Client: The target is momilactone A synthase from Poaceae: MFTAMQRVLIRSPSSPAAPAASAGRRRRSSSGTAYARCDVTDEAQVAAAVDLAVARHGRLDVVFNNAGIPGELMPTPVSALDLADFDRVMAVNTRAVVAGVKHAARVMVPRRRGSIICTASTAGVIGGVAISHYSVSKAAVLGLVRAVVGEMAHSGVRVNAISPNYIWTPMAMVSMVALYPGRSVDEHRRIVEDINEMEGATLEAEDVARAAVFLASDETKYVNGHNLVVDGGYTVGKVPNMPAPDGH

The starting minibinder is: MKVSLDEFVEILDYLMALVAGKDDDLFEYLKDLKEEVLEDPLSEEENAEMVEKTIEMAAEVVRNS

Computed backbone of the complex, before any changes:
Amino acid sequence: MFTAMQRVLIRSPSSPAAPAASAGRRRRSSSGTAYARCDVTDEAQVAAAVDLAVARHGRLDVVFNNAGIPGELMPTPVSALDLADFDRVMAVNTRAVVAGVKHAARVMVPRRRGSIICTASTAGVIGGVAISHYSVSKAAVLGLVRAVVGEMAHSGVRVNAISPNYIWTPMAMVSMVALYPGRSVDEHRRIVEDINEMEGATLEAEDVARAAVFLASDETKYVNGHNLVVDGGYTVGKVPNMPAPDGH
Amino acid sequence: MKVSLDEFVEILDYLMALVAGKDDDLFEYLKDLKEEVLEDPLSEEENAEMVEKTIEMAAEVVRNS
Repeated sequence: MFTAMQRVLIRSPSSPAAPAASAGRRRRSSSGTAYARCDVTDEAQVAAAVDLAVARHGRLDVVFNNAGIPGELMPTPVSALDLADFDRVMAVNTRAVVAGVKHAARVMVPRRRGSIICTASTAGVIGGVAISHYSVSKAAVLGLVRAVVGEMAHSGVRVNAISPNYIWTPMAMVSMVALYPGRSVDEHRRIVEDINEMEGATLEAEDVARAAVFLASDETKYVNGHNLVVDGGYTVGKVPNMPAPDGH
Repeated sequence: MKVSLDEFVEILDYLMALVAGKDDDLFEYLKDLKEEVLEDPLSEEENAEMVEKTIEMAAEVVRNS
């Protein structure tokens, strides 16, 4: 049985949302940024992490709901879905985000200030790019953002999503071993990186972090209820499958 | 590369599932490693080294099964 130990990154009010290139902010600096290790499927632990941030810093300006699990690594037809795995994926990827939004709102709404950021996925935007229950869990995050944005805006609190595409991470490495056990690490990395569209650039976890900093900052004071897709155009631009024009 | 404790524990859980029923000795090693790092966390750089090693061990088991 998998342990749903996840962290919720919680940002305190003393940390300005400076651009990464201009920031004097150390990557490992604890000033103005805090996180708490919690089982995000346990609402009491999520509430305690929020309360700890308020106790330490007097207020909470930013919550980044970034916990997630892929579920079953092997493709599974819908007729053979394991609903226990579905429940587990929903508990981490969706219900935990609901709890994060709930408890962030509890402390941000009375102060009429805050930014709540939820990690979704390109799998929540288009079909066929992940197993079905992972995709459902991430689409539900986008639905949650839309469902609460109006109420939160009235209280001066923003709620947005970030939807990244495939990134070469330790979990991607495990997935590649499961799918292609006879291939090298370099072959595995190429498979993951070749999913993405941008020639000459590699999608990295730092690109998601920069998007989160942007959404946390006052530069986005009118960006609300938005799904910021960080995918190099993967979900929007389909080139027709046609032969090259004659003469090429 | 840096790997947080939370990422490392998540990886170990998936590796245990991957080798379950294929290599009981590796399964128990991964289980014990998970308990050890939860009690006495390593640095993020050490986690990254251990993740790479444990993924290689699991890959060998899966390839040979």

Consultant: Everything said here about binding comes from a predicted interface, so structures and outcomes alike are computed rather than measured.

Client: What does the first step, p.Ile55Thr, do?

Consultant: Computed binding goes up. In the binder's third helix, Ile55 rests against the target's Met173 and Val174, while the smaller threonine meets Val174 and Val177. The pose shifts: binder Met1 gains target Trp168 and Thr169, and binder Val3 gains target Pro170, although the binder's Leu15, Leu18 and Ala59 lose contacts. The benefit may come from this reseating. This variant becomes the template, the design that further swaps build on.

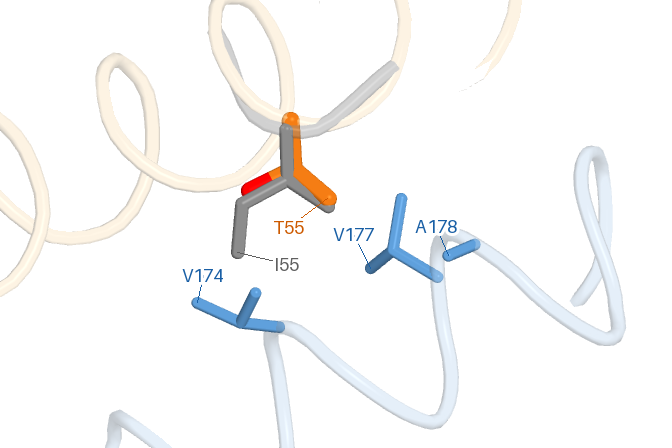
p.Ile55Thr near target Val174, Val177 and Ala178, with the old binder laid onto the new pose, the old side chain gray, the new one orange and target residues blue. In every panel, a dashed line is a polar contact in that particular model; only those that persist from model to model count as bonds in the text.

Client: What about p.Tyr14Lys, in the first helix?

Consultant: It sends computed binding far down. The binder's tyrosine lies among target Ile69, Pro70, Gly71, Leu73, Met171 and Val174, and hydrogen-bonds to the Gly71 backbone. The lysine variant cannot be placed reliably, so its contacts are unknown. A flexible, charged chain probably suits this largely nonpolar pocket poorly.

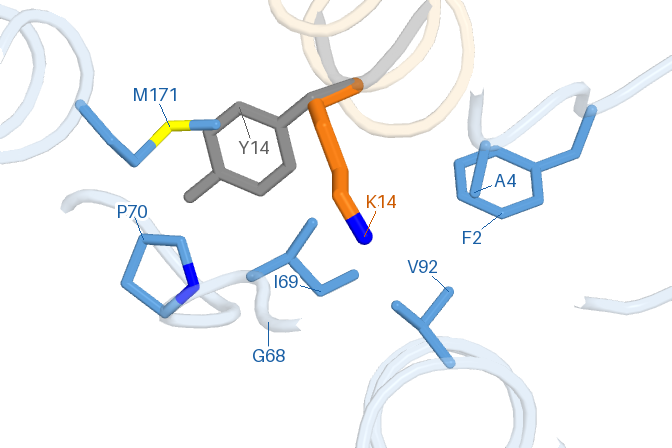
p.Tyr14Lys laid onto the earlier pose, with target residues including Ile69, Pro70 and Met171.

Client: And p.Tyr14Ser at the same spot?

Consultant: Computed binding again goes down sharply, with no dependable pose. Serine keeps a hydroxyl but is presumably too short to span the pocket between target Leu73 and Met171 as the ring does. The template keeps Tyr14.

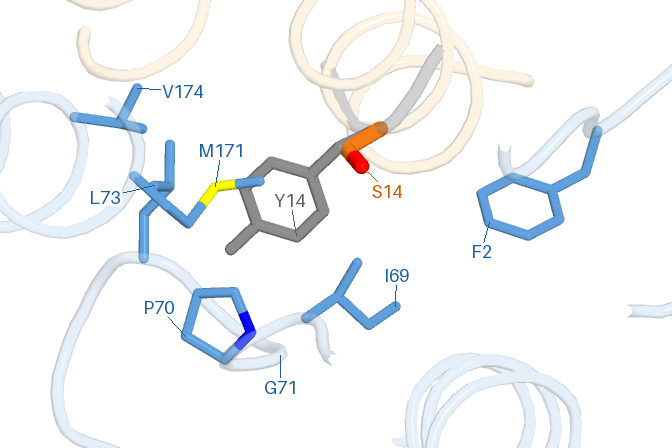
p.Tyr14Ser laid onto the earlier pose, with target residues including Pro70, Gly71, Leu73 and Met171.

Client: How does p.Leu38Lys fare?

Consultant: Computed binding goes a long way down. Leu38, in the binder's second helix, only grazes target Arg37, and the variant's placement is uncertain. So slight a contact does not explain the loss. Lysine might repel the arginine or disturb the binder's own fold.

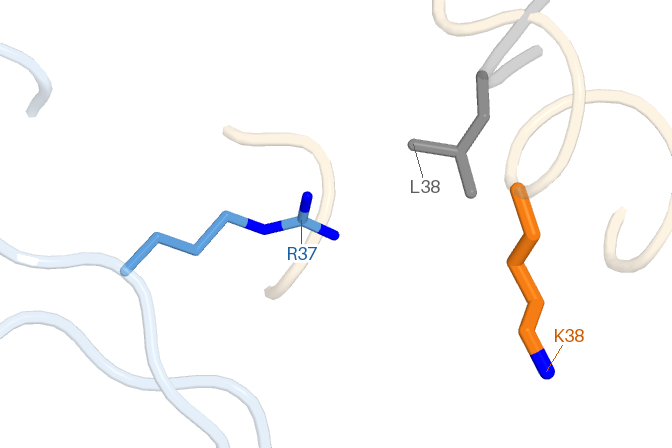
p.Leu38Lys beside target Arg37.

Client: What happens with p.Asp6Glu?

Consultant: Computed binding stays about level. Asp6, in the binder's first helix, forms a salt bridge with target Arg37, whereas the longer glutamate lies against target Met5 and Tyr35. The new contacts may offset the lost bridge, or the bridge may matter little. Asp6 stays.

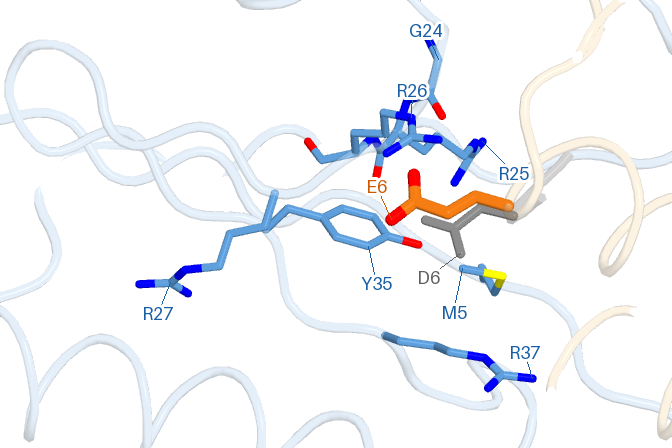
p.Asp6Glu with target residues including Met5, Tyr35 and Arg37.

Client: And next door, p.Glu7Phe?

Consultant: Down goes computed binding, by a wide margin. Both side chains touch target Pro170, but with phenylalanine present, binder Ile11 loses its contact with target Met171. The bulky ring may disturb the seating of the first helix without gaining a new partner.

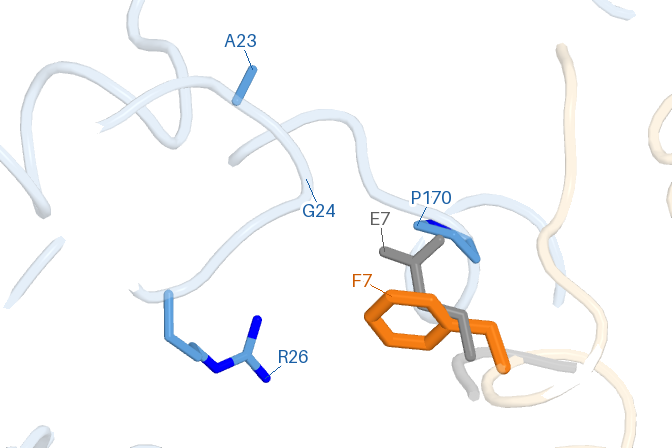
p.Glu7Phe with target Ala23, Gly24, Arg26 and Pro170.

Client: What comes of p.Ile11Met?

Consultant: This swap drives computed binding steeply down. Ile11, in the binder's first helix, nestles against target Pro170, Met171 and Val174, and the methionine variant has no trustworthy placement. Both residues are hydrophobic, which suggests that isoleucine's compact, branched shape matters here.

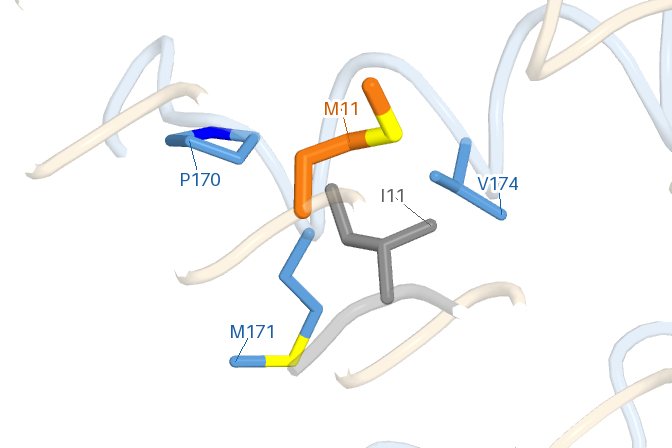
p.Ile11Met with target Pro170, Met171 and Val174.

Client: How about p.Glu52Val, in the third helix?

Consultant: Computed binding goes up strongly. The glutamate touches target Val177, while valine reaches both Val177 and Met173, though binder Glu56 loses its own contact with Val177. A small nonpolar side chain probably suits this greasy helix face better than a carboxylate, which is costly to pull out of water. Val52 joins Thr55 in the template.

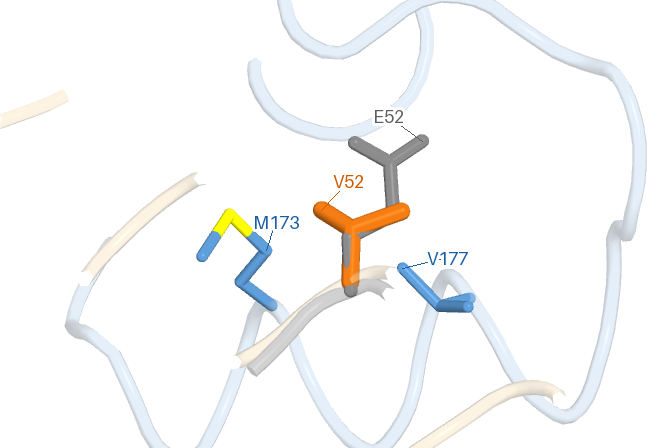
p.Glu52Val with target Met173 and Val177.

Client: What does p.Met1Trp do?

Consultant: It takes computed binding far down. In the binder's opening loop, Met1 fits against target Trp168, Thr169, Pro170 and Met173. Tryptophan keeps the latter two and reaches target Val185, but gives up Trp168 and Thr169. Its rigid ring seems unable to follow that target loop as flexible methionine does.

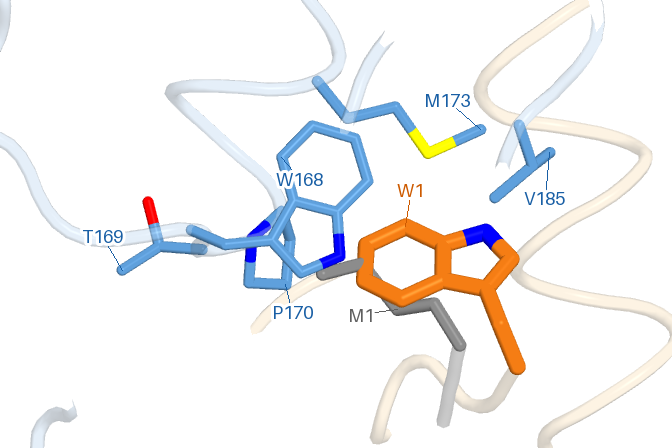
p.Met1Trp with target Trp168, Thr169, Pro170, Met173 and Val185.

Client: And the step with p.Leu18Asn?

Consultant: Here computed binding goes up. Leu18, in the binder's first helix, leans on target Leu73. Asparagine keeps that contact and adds a hydrogen bond to the Leu73 backbone. Elsewhere, binder Leu15, Thr55 and Val62 gain contacts with target Leu73, Ala178 and Met74, respectively. Loops often leave backbone groups free to pair with an amide, so the new bond plausibly helps, along with the extra packing. Asn18 is carried forward.

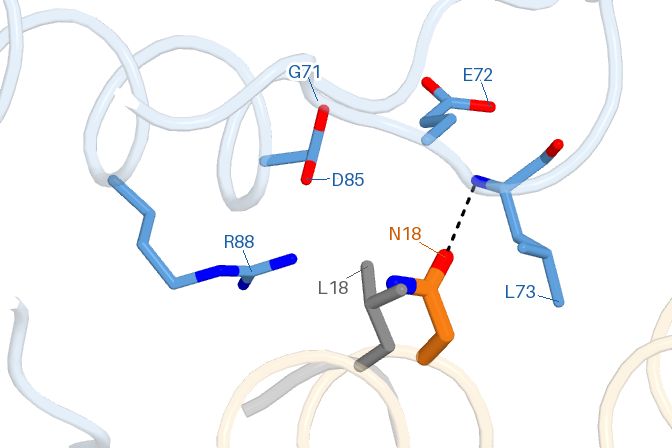
p.Leu18Asn with target residues including Gly71, Glu72 and Leu73.

Client: Where does p.Tyr14Phe land?

Consultant: Computed binding is essentially unchanged. In this template, the tyrosine hydrogen-bonds to the backbones of target Gly71 and Leu73. Phenylalanine loses those bonds but keeps the ring's contacts with target Pro70, Gly71, Leu73, Met171 and Val174. Binder Glu10 and Ala17 also part from target Met5 and Phe2, respectively. Set beside lysine and serine, this suggests that the ring matters more than the hydroxyl. The template retains tyrosine.

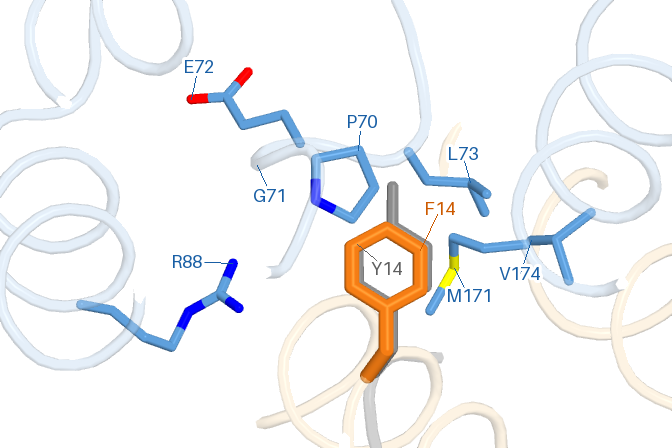
p.Tyr14Phe with target residues including Pro70, Gly71, Leu73, Met171 and Val174.

Client: What about p.Val51Tyr?

Consultant: Computed binding goes down heavily. Val51, in the binder's third helix, touches only target Met173, and tyrosine adds Val177 and Val185. However, binder Met1 loses target Thr169, Pro170 and Met173 while picking up Val185. The ring appears to crowd Met1 out of place, and new contacts from binder Val3 and Glu10 do not seem to compensate.

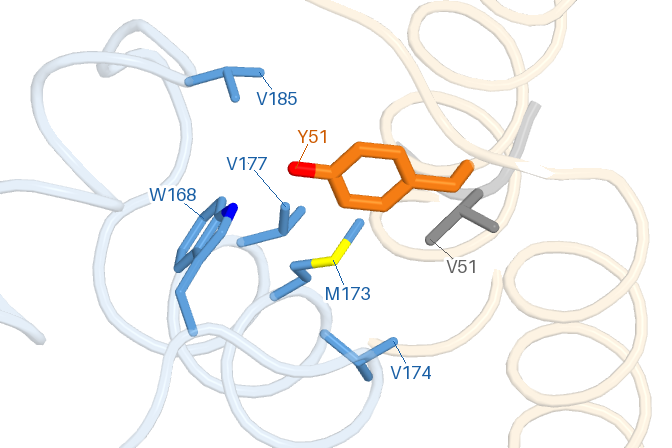
p.Val51Tyr with target residues including Met173, Val177 and Val185.

Client: What if p.Thr55Ile restores the starting residue?

Consultant: That pushes computed binding far down. Either residue touches target Val174, Val177 and Ala178, and the only contact lost is between binder Glu10 and target Met5, so the contacts leave the drop largely unexplained. The result does agree with the first step in favoring threonine, which stays.

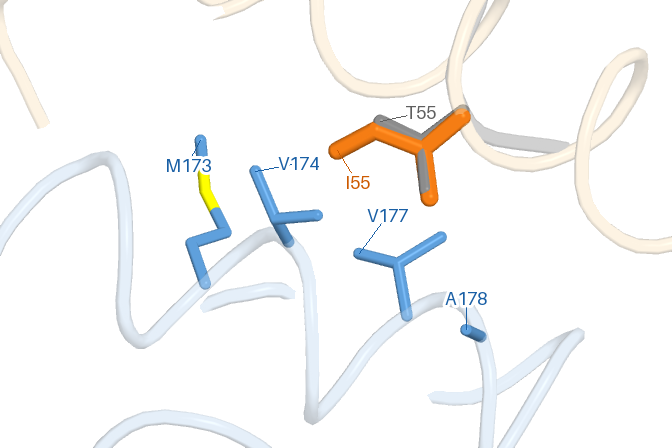
p.Thr55Ile with target Met173, Val174, Val177 and Ala178.

Client: How does p.Asp6Tyr compare?

Consultant: Computed binding holds roughly steady. The salt bridge to target Arg37 gives way to a hydrogen bond and packing against the same arginine. Together with the glutamate result, this suggests a tolerant position that does not require a negative charge. The swap is not carried forward.

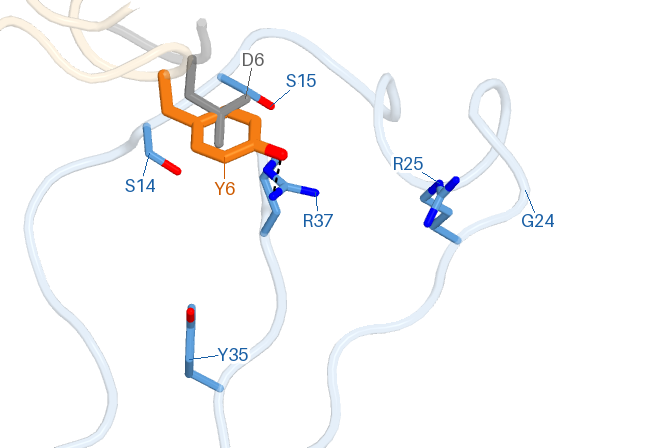
p.Asp6Tyr with target residues including Tyr35 and Arg37.

Client: And p.Val51Met?

Consultant: Computed binding goes down, though less than with tyrosine. Methionine keeps valine's contact with target Met173 and adds Pro170 and Val174, but binder Val52 loses its hold on Met173. Both larger residues at position 51 thus seem to gain contacts at a neighbor's expense.

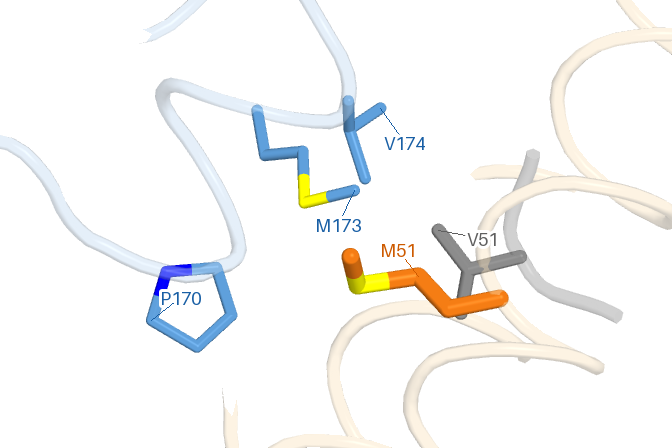
p.Val51Met with target Pro170, Met173 and Val174.

Client: Which design ranks highest overall?

Consultant: The template carrying p.Leu18Asn + p.Glu52Val + p.Ile55Thr, whose computed binding is far above the start's and whose interface is confidently predicted. Its sequence is: MKVSLDEFVEILDYLMANVAGKDDDLFEYLKDLKEEVLEDPLSEEENAEMVVKTTEMAAEVVRNS

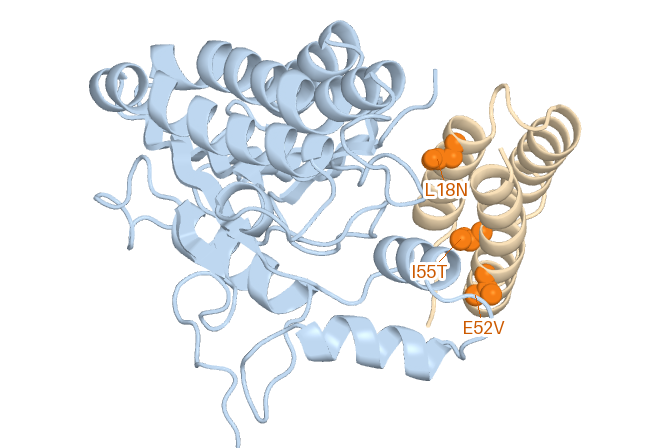
The whole final complex, with the target pale blue, the binder pale orange and the side chains of p.Leu18Asn + p.Glu52Val + p.Ile55Thr as orange spheres.

Client: So what does this target want from a binder?

Consultant: The predictions favor closely fitted, mostly nonpolar contact with the target's helix from Pro170 to Ala178 and its loop from Pro70 to Met74. On the binder's first helix, that means branched isoleucine at 11, an aromatic ring at 14, either tyrosine or phenylalanine, and asparagine at 18 to pair with the target's backbone. On the third helix, they favor compact side chains: valine at 51 and 52, and threonine over isoleucine at 55. A flexible methionine at 1 suits the target's Trp168 and Thr169, while binder position 6 accepts aspartate, glutamate or tyrosine.

They argue against lysine or serine at 14, lysine at 38, methionine at 11 and added bulk at 1, 7 or 51. A larger side chain can touch more of the target and still lower computed binding, so judge each swap also by what its neighbors lose.